An aspartate on an acidic loop stands out at this site, with several binder side chains gathered around it. It belongs to late blight resistance protein homolog R1A-3 from Coffea arabica, and the binder is a nanobody. All structures and effects here come from a prediction model, not from measurement, and real binding may differ.

The target sequence is: MEGQRWELMEGGFPKLRVLTLTYFKVVEWTETDPDSDDYFLCLQQLNLDSTRILKMMPSCLGRISTLETIEIDHCGDRVKSLVREIEEAQKNYGNVNLEIIID

The starting nanobody is: DVQLVESGGGLVQAGGSLRVSCAASGRTDSLRDMGWFRQAPGKEREFVAAINLSRGRTYYADSVKGRFTISRDSAKNTVYLQMNSLKPEDTAVYYCAAIDPDKYYYGFRPSDLSYWGQGTQVTVSS

A model of the two together, with the target as the first chain:
Amino acid sequence: MEGQRWELMEGGFPKLRVLTLTYFKVVEWTETDPDSDDYFLCLQQLNLDSTRILKMMPSCLGRISTLETIEIDHCGDRVKSLVREIEEAQKNYGNVNLEIIID
Amino acid sequence: DVQLVESGGGLVQAGGSLRVSCAASGRTDSLRDMGWFRQAPGKEREFVAAINLSRGRTYYADSVKGRFTISRDSAKNTVYLQMNSLKPEDTAVYYCAAIDPDKYYYGFRPSDLSYWGQGTQVTVSS
């Protein structure tokens, strides 16, 4: 499990509206070009369930204007912290309606 | 090392316009995002606007959307904030800021910022 990484490729998932990751066994989930916005162009909802070892999420999640909900369930404190950082960025950038659901 | 120098502040009547500039010097090649915060007396610094230098994408606080425009020069080491339809509540010291290029970050947050200018005063009179 140590060191498992996944890099989101530019242009990835351009029509995906809902992403659910259950037992996601990646430690570092990042993107190939953090300056690009060409990721998850239509994403509205991100759900993480039983994802406990994740230490990083793609920085683009702080900038996606279509994002309406992030729900996490059984993910632990590190994931909660990541989601709170994303929420703060989204609010600064004007997406004040993003809903965070922690269960 | 990066140095940020603001200019263009001043006194303007409500409804007026003002343009402030921020010139970056030093190790500017790796800067990714630059932007503006402002601080009124007795308040915390608040986000105003940011621009990604390489891609040109812009972000605005809700309070300034439609009135303020951030842009960059072609050399990508100077950013501008055009402030139109100014209101007395826009009165503040305006600070230029930039993020350390070695940092992984989710947005233009004060806690992520490594470089700050000295600030330029904008005063909007009624």
């Amino acid at each position: 499990m140590e060191g498992q990484r996944w890099e989101l490729m530019e242009g990835g998932f351009p029509k995906l509206r809902v992403l659910t990751l259950t037992y996601f066994k990646v430690v570092e989930w990042t993107e190939t070009d953090p300056d690009s916005d060409d990721y998850f162009l239509c994403l509205q909802q991100l759900n993480l369930d039983s994802t406990r070892i994740l230490k990083m999420m793609p920085s683009c999640l702080g900038r996606i204007s279509t994002l309406e909900t992030i729900e996490i369930d059984h993910c632990g404190d590190r994931v909660k912290s990541l989601v709170r950082e994303i929420e703060e960025a989204q609010k600064n950038y004007g997406n004040v309606n993003l809903e965070i659901i922690i269960d | 090392d990066v140095q940020l120098v603001e200019s263009g502040g001043g006194l303007v009547q409500a409804g007026g316009s003002l343009r402030v500039s921020c010139a970056a010097s030093g190790r500017t090649d790796s800067l990714r995002d630059m932007g503006w915060f402002r601080q009124a007396p007795g308040k915390e610094r608040e986000f105003v606007a940011a621009i990604n230098l390489s891609r040109g994408r812009t972000y605005y606080a809700d309070s300034v959307k439609g009135r303020f425009t951030i842009s960059r020069d072609s050399a990508k080491n100077t950013v501008y904030l055009q402030m139109n339809s100014l209101k007395p509540e826009d009165t503040a010291v305006y600070y230029c800021a930039a993020i350390d290029p070695d940092k992984y970050y989710y947005g233009f947050r004060p806690s992520d910022l490594s470089y700050w200018g000295q600030g330029t005063q904008v005063t909007v009179s009624s």

Numbering runs sequentially along each chain, without an antibody scheme. The aspartate is target Asp35, and its loop meets the binder's CDR1 and CDR2 loops. CDR3 covers the target's Met56 to Ser59 stretch and a helix bearing Leu82, Glu85, Glu88 and Tyr93.

The first design changes Arg55 to Tyr in CDR2 and is predicted to be neutral, so the starting design stays. Arginine forms salt bridges with target Glu10 and Asp33. Tyrosine gives these up but hydrogen-bonds to Asp33 and still rests against Asp35 and Ser36, which may compensate.

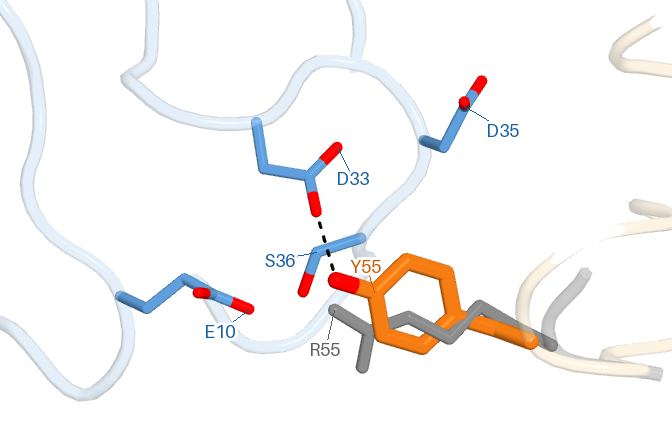
Arg55 to Tyr, with the old side chain gray, the new one orange, and target Glu10, Asp33, Asp35 and Ser36 blue. Dashes in these pictures mark polar contacts in a single prediction; a bond that most other predictions lack is treated as absent in the text.

Combining Arg32 to Lys, Arg57 to Lys and Phe108 to Arg, one in each CDR, is predicted to be strongly deleterious. The arginines originally pair with target Asp35 and Asp37, and the phenylalanine lies against target Tyr93. The model cannot place this variant reliably, and no single mutation can be blamed.

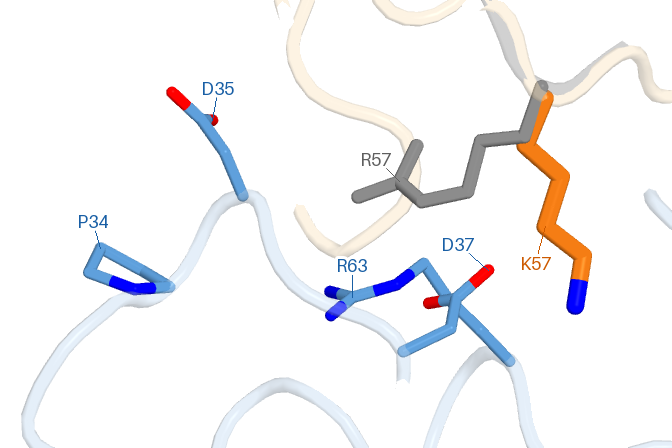
Arg57 to Lys, overlaid on the earlier pose, with target Pro34, Asp35, Asp37 and Arg63.

For Pro101 to Lys in CDR3, the predicted effect is positive, and this becomes the best design so far. Neither residue touches the target consistently, so the contacts do not explain the gain.

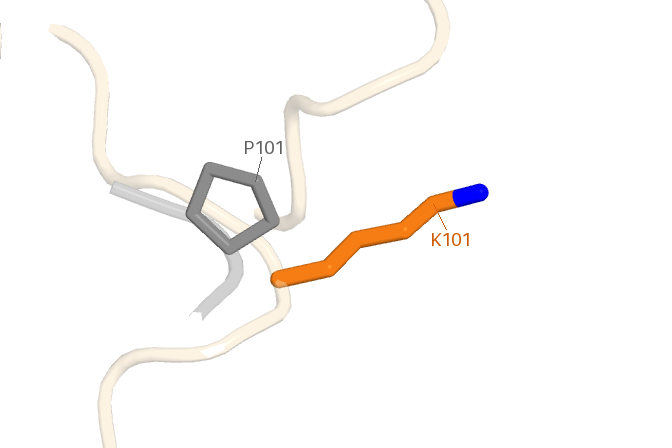
Pro101 to Lys, with no target residue near enough to draw.

Arg32 to Tyr, together with Tyr104 to His and Tyr106 to Val in CDR3, is predicted to weaken binding greatly, and all three are dropped. Binder Tyr104 normally hydrogen-bonds to target Glu31 and the backbone of Met57 and Ser59, while Tyr106 sits among target Met57, Pro58, Leu82 and Ile86. No dependable pose emerges. Smaller side chains may cover this surface poorly, though the Arg32 salt bridge is also removed.

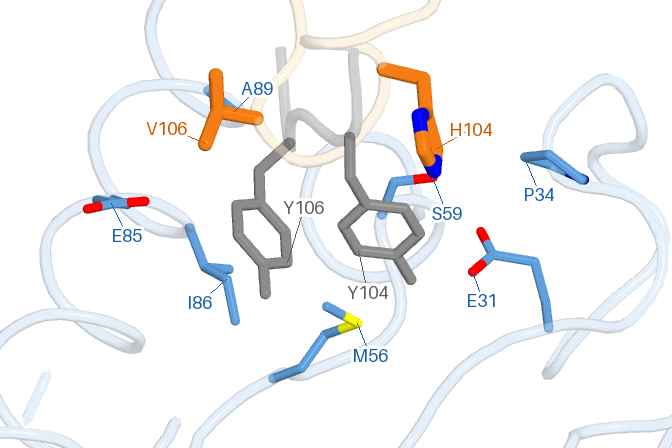
Tyr104 to His and Tyr106 to Val, with target residues including Glu31, Met56, Ser59 and Ile86.

With Pro110 to Glu in CDR3, the nanobody is more likely to bind, by the model, and the mutation is kept. This position makes no lasting target contact before or after, so any benefit is presumably indirect.

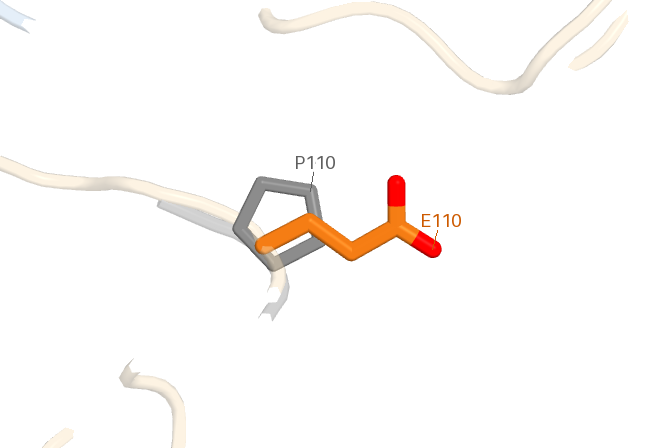
Pro110 to Glu, with no target residue within drawing range.

Changing its neighbor Arg109 to Tyr has a large negative predicted effect, so arginine stays. It forms salt bridges with both Glu85 and Glu88 on the target helix, whereas tyrosine touches both but offers only a hydrogen bond to Glu85. These glutamates appear to need a positive partner.

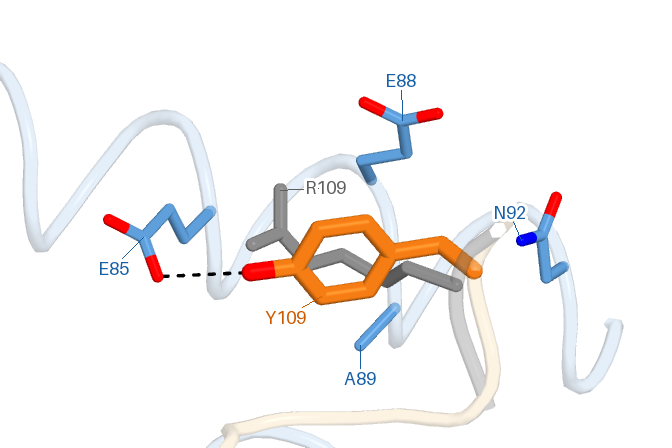
Arg109 to Tyr beside target Glu85, Glu88, Ala89 and Asn92.

Tyr59 to Gly in CDR2 is predicted to be deleterious and is set aside. Tyrosine hydrogen-bonds to target Asp37 and Arg63 and leans on Arg63 and Tyr93, while glycine only grazes Tyr93. Binder Phe108 and framework Phe47 lose their hold on Tyr93 too, suggesting that the ring supports a whole aromatic cluster.

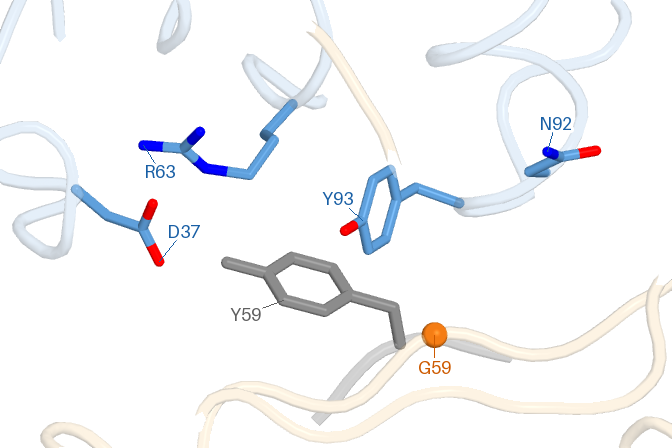
Tyr59 to Gly with target Asp37, Arg63, Asn92 and Tyr93.

A design pairing Tyr104 to Phe with Tyr106 to His is far less likely to bind, by the model, and is discarded. Its placement is too uncertain to read new contacts. Position 104 loses its hydrogen-bonding hydroxyl, and position 106 brings a smaller, more polar ring to a largely hydrophobic patch. Either could matter.

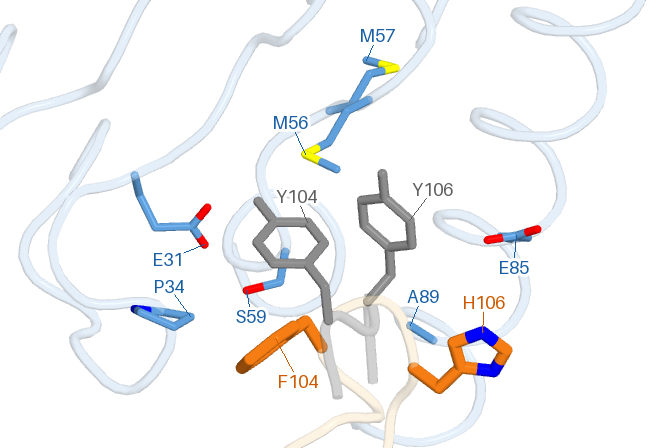
Tyr104 to Phe and Tyr106 to His, with target residues including Glu31, Met57, Ser59 and Glu85.

Arg55 to Lys leaves predicted binding about the same and is not adopted. Lysine loses the salt bridge to target Glu10 but keeps the one to Asp33, so reaching Glu10 seems dispensable.

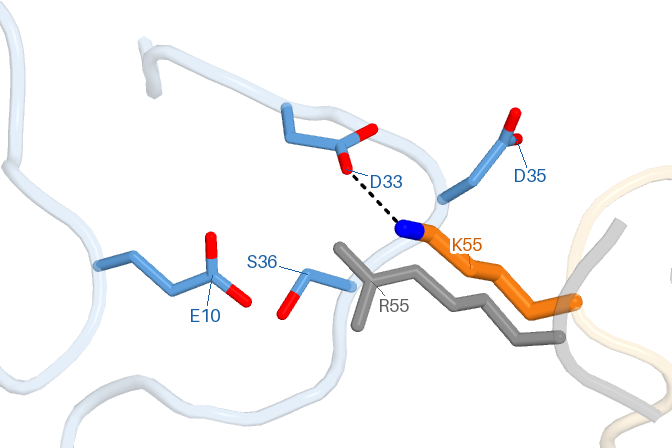
Arg55 to Lys near target Glu10, Asp33, Asp35 and Ser36.

At the same position, Arg55 to Asp is predicted to weaken binding sharply, and arginine again remains. The model no longer settles on a pose. The likely cause is repulsion, since a carboxylate now replaces the partner of target Glu10 and Asp33, where neutral tyrosine and positive lysine are both tolerated.

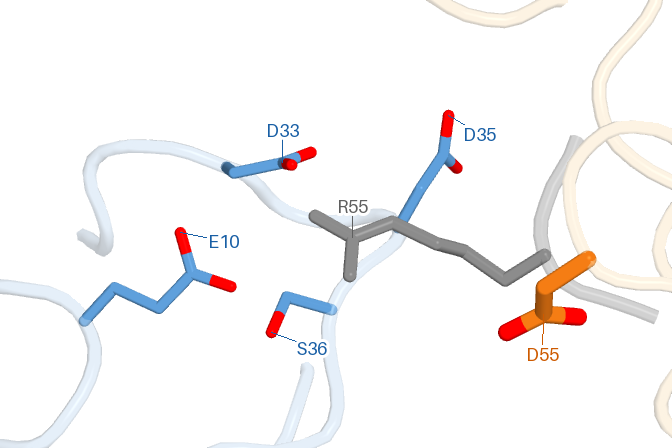
Arg55 to Asp near target Glu10, Asp33, Asp35 and Ser36.

Three CDR3 mutations, Tyr106 to Phe, Ser111 to Ala and Leu113 to Ile, are together predicted to be beneficial, giving a new best design so far. Phenylalanine keeps the tyrosine's packing but loses its hydrogen bond to the target Met57 backbone. Positions 111 and 113 have no persistent target contact, and this design alone cannot show which change helps.

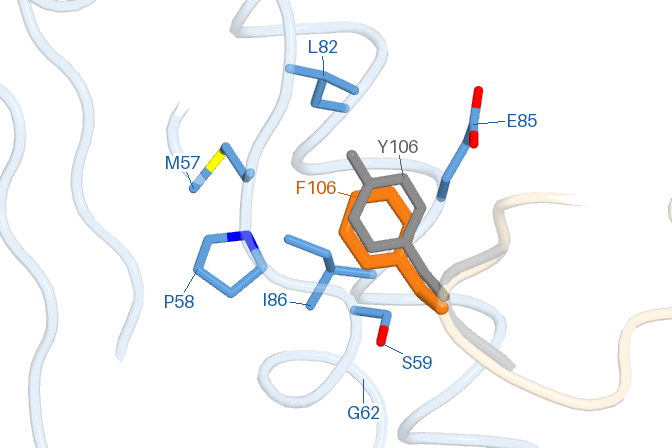
Tyr106 to Phe among target Met57, Pro58, Ser59, Gly62, Leu82, Glu85 and Ile86.

Adding Ser54 to Val in CDR2 and Asp100 to Pro in CDR3 is predicted to strengthen binding, and both are carried forward. Valine packs against target Asp35 where serine made a hydrogen bond. Position 100 has no stable contact either way, though proline might stiffen the loop. Their contributions cannot be separated.

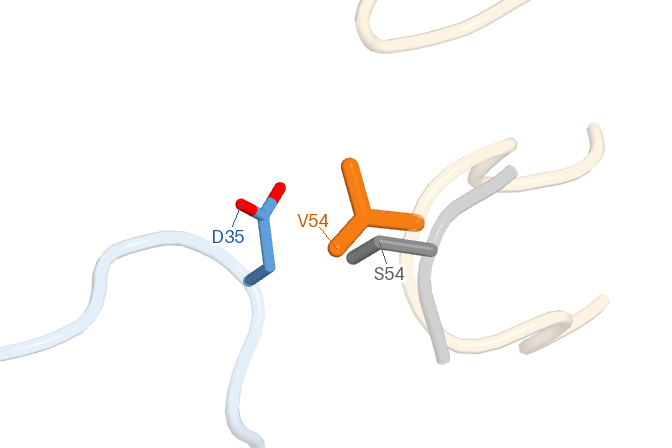
Ser54 to Val next to target Asp35.

Reverting Phe106 to Tyr is predicted to be neutral, so phenylalanine stays. The hydrogen bond to the target Met57 backbone returns, and binder Tyr104 trades target Leu82 for Glu31 and Ser59. The ring seems to matter more than its hydroxyl, which hints that the earlier gain involved position 111 or 113.

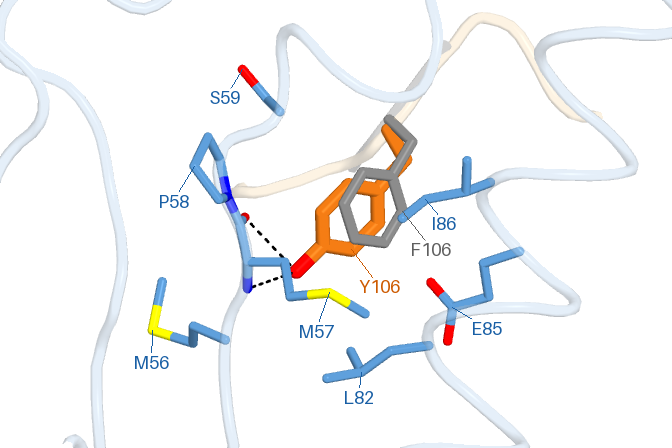
Phe106 to Tyr, with target residues including Met57, Ser59, Leu82 and Ile86.

The predicted effect of Tyr59 to Gln with Phe108 to Tyr is negative, and neither is kept. Position 108 retains its packing against target Tyr93 and its backbone hydrogen bonds to Asn92 and Tyr93. Glutamine still touches Tyr93 but loses target Asp37 and Arg63, making it the likelier cause, though it is not tested alone.

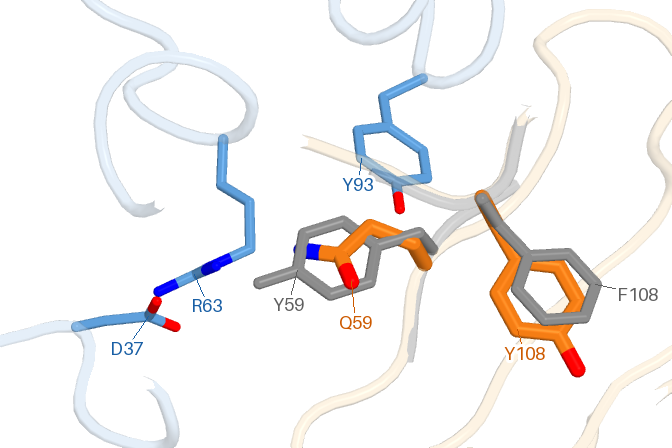
Tyr59 to Gln and Phe108 to Tyr with target Asp37, Arg63 and Tyr93.

Tyr104 to Asp makes the nanobody less likely to bind, by the model, and is rejected. Tyrosine lies against target Met56 and Leu82 and hydrogen-bonds to the Met57 backbone. Aspartate scarcely reaches Met56 and is probably too short and too polar for this surface.

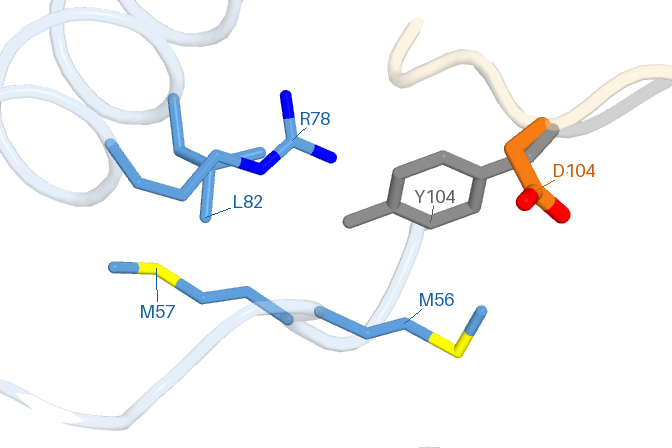
Tyr104 to Asp with target Met56, Met57, Arg78 and Leu82.

Together, Tyr59 to Phe and Arg109 to Trp are predicted to be highly deleterious, leaving the best design so far unchanged. Phenylalanine keeps its packing but loses the hydrogen bond to target Asp37. Tryptophan lies along target Glu88, Ala89 and Asn92 with neither salt bridge, a loss that recalls tyrosine at this position.

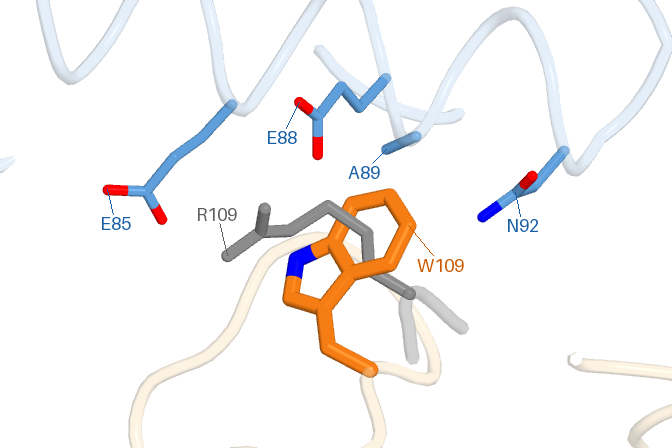
Arg109 to Trp beside target Glu85, Glu88, Ala89 and Asn92.

Tyr59 to Phe on its own is predicted to be neutral, and tyrosine is retained. The ring still contacts target Arg63 and Tyr93, so the hydrogen bond to Asp37 appears optional. This points to the tryptophan as the main liability in the previous design.

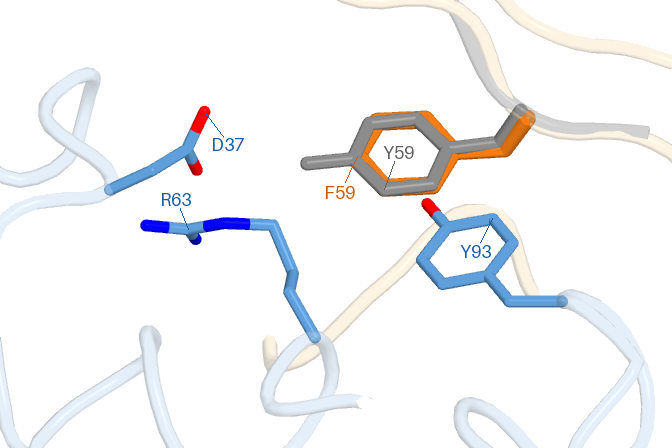
Tyr59 to Phe with target Asp37, Arg63 and Tyr93.

The best design overall carries Ser54 to Val, Asp100 to Pro, Pro101 to Lys, Tyr106 to Phe, Pro110 to Glu, Ser111 to Ala and Leu113 to Ile. By the model, it is far more likely to bind than the start, and its interface is confidently predicted.

Its sequence is: DVQLVESGGGLVQAGGSLRVSCAASGRTDSLRDMGWFRQAPGKEREFVAAINLVRGRTYYADSVKGRFTISRDSAKNTVYLQMNSLKPEDTAVYYCAAIPKDKYYFGFREADISYWGQGTQVTVSS

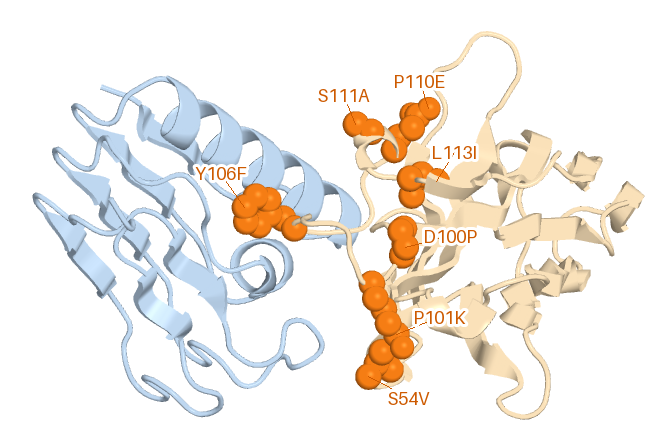
The whole final complex, with the target pale blue, the binder pale orange and side chains that differ from the start as orange spheres.

The predictions favor a binder that meets this target's acidic patches with positive charge and covers the surface between them with aromatic rings. The clearest charge preference is for binder Arg109 against target Glu85 and Glu88. At the acidic loop, binder Arg32 and Arg57 pair with target Asp35 and Asp37, though neither is tested alone, and position 55 accepts arginine, lysine or tyrosine.

Among the binder's rings, tyrosine or phenylalanine suits position 106, over target Met57, Pro58, Leu82 and Ile86. Either also suits position 59, which joins binder Phe47 and Phe108 around target Tyr93, and tyrosine is favored at 104, beside target Met56. The model disfavors aspartate at 55 or 104, loss of the ring at 59, and an aromatic in place of Arg109. Every predicted gain preserves the main charged and aromatic contacts and includes a change at a CDR3 position without steady target contact, so such positions are worth exploring.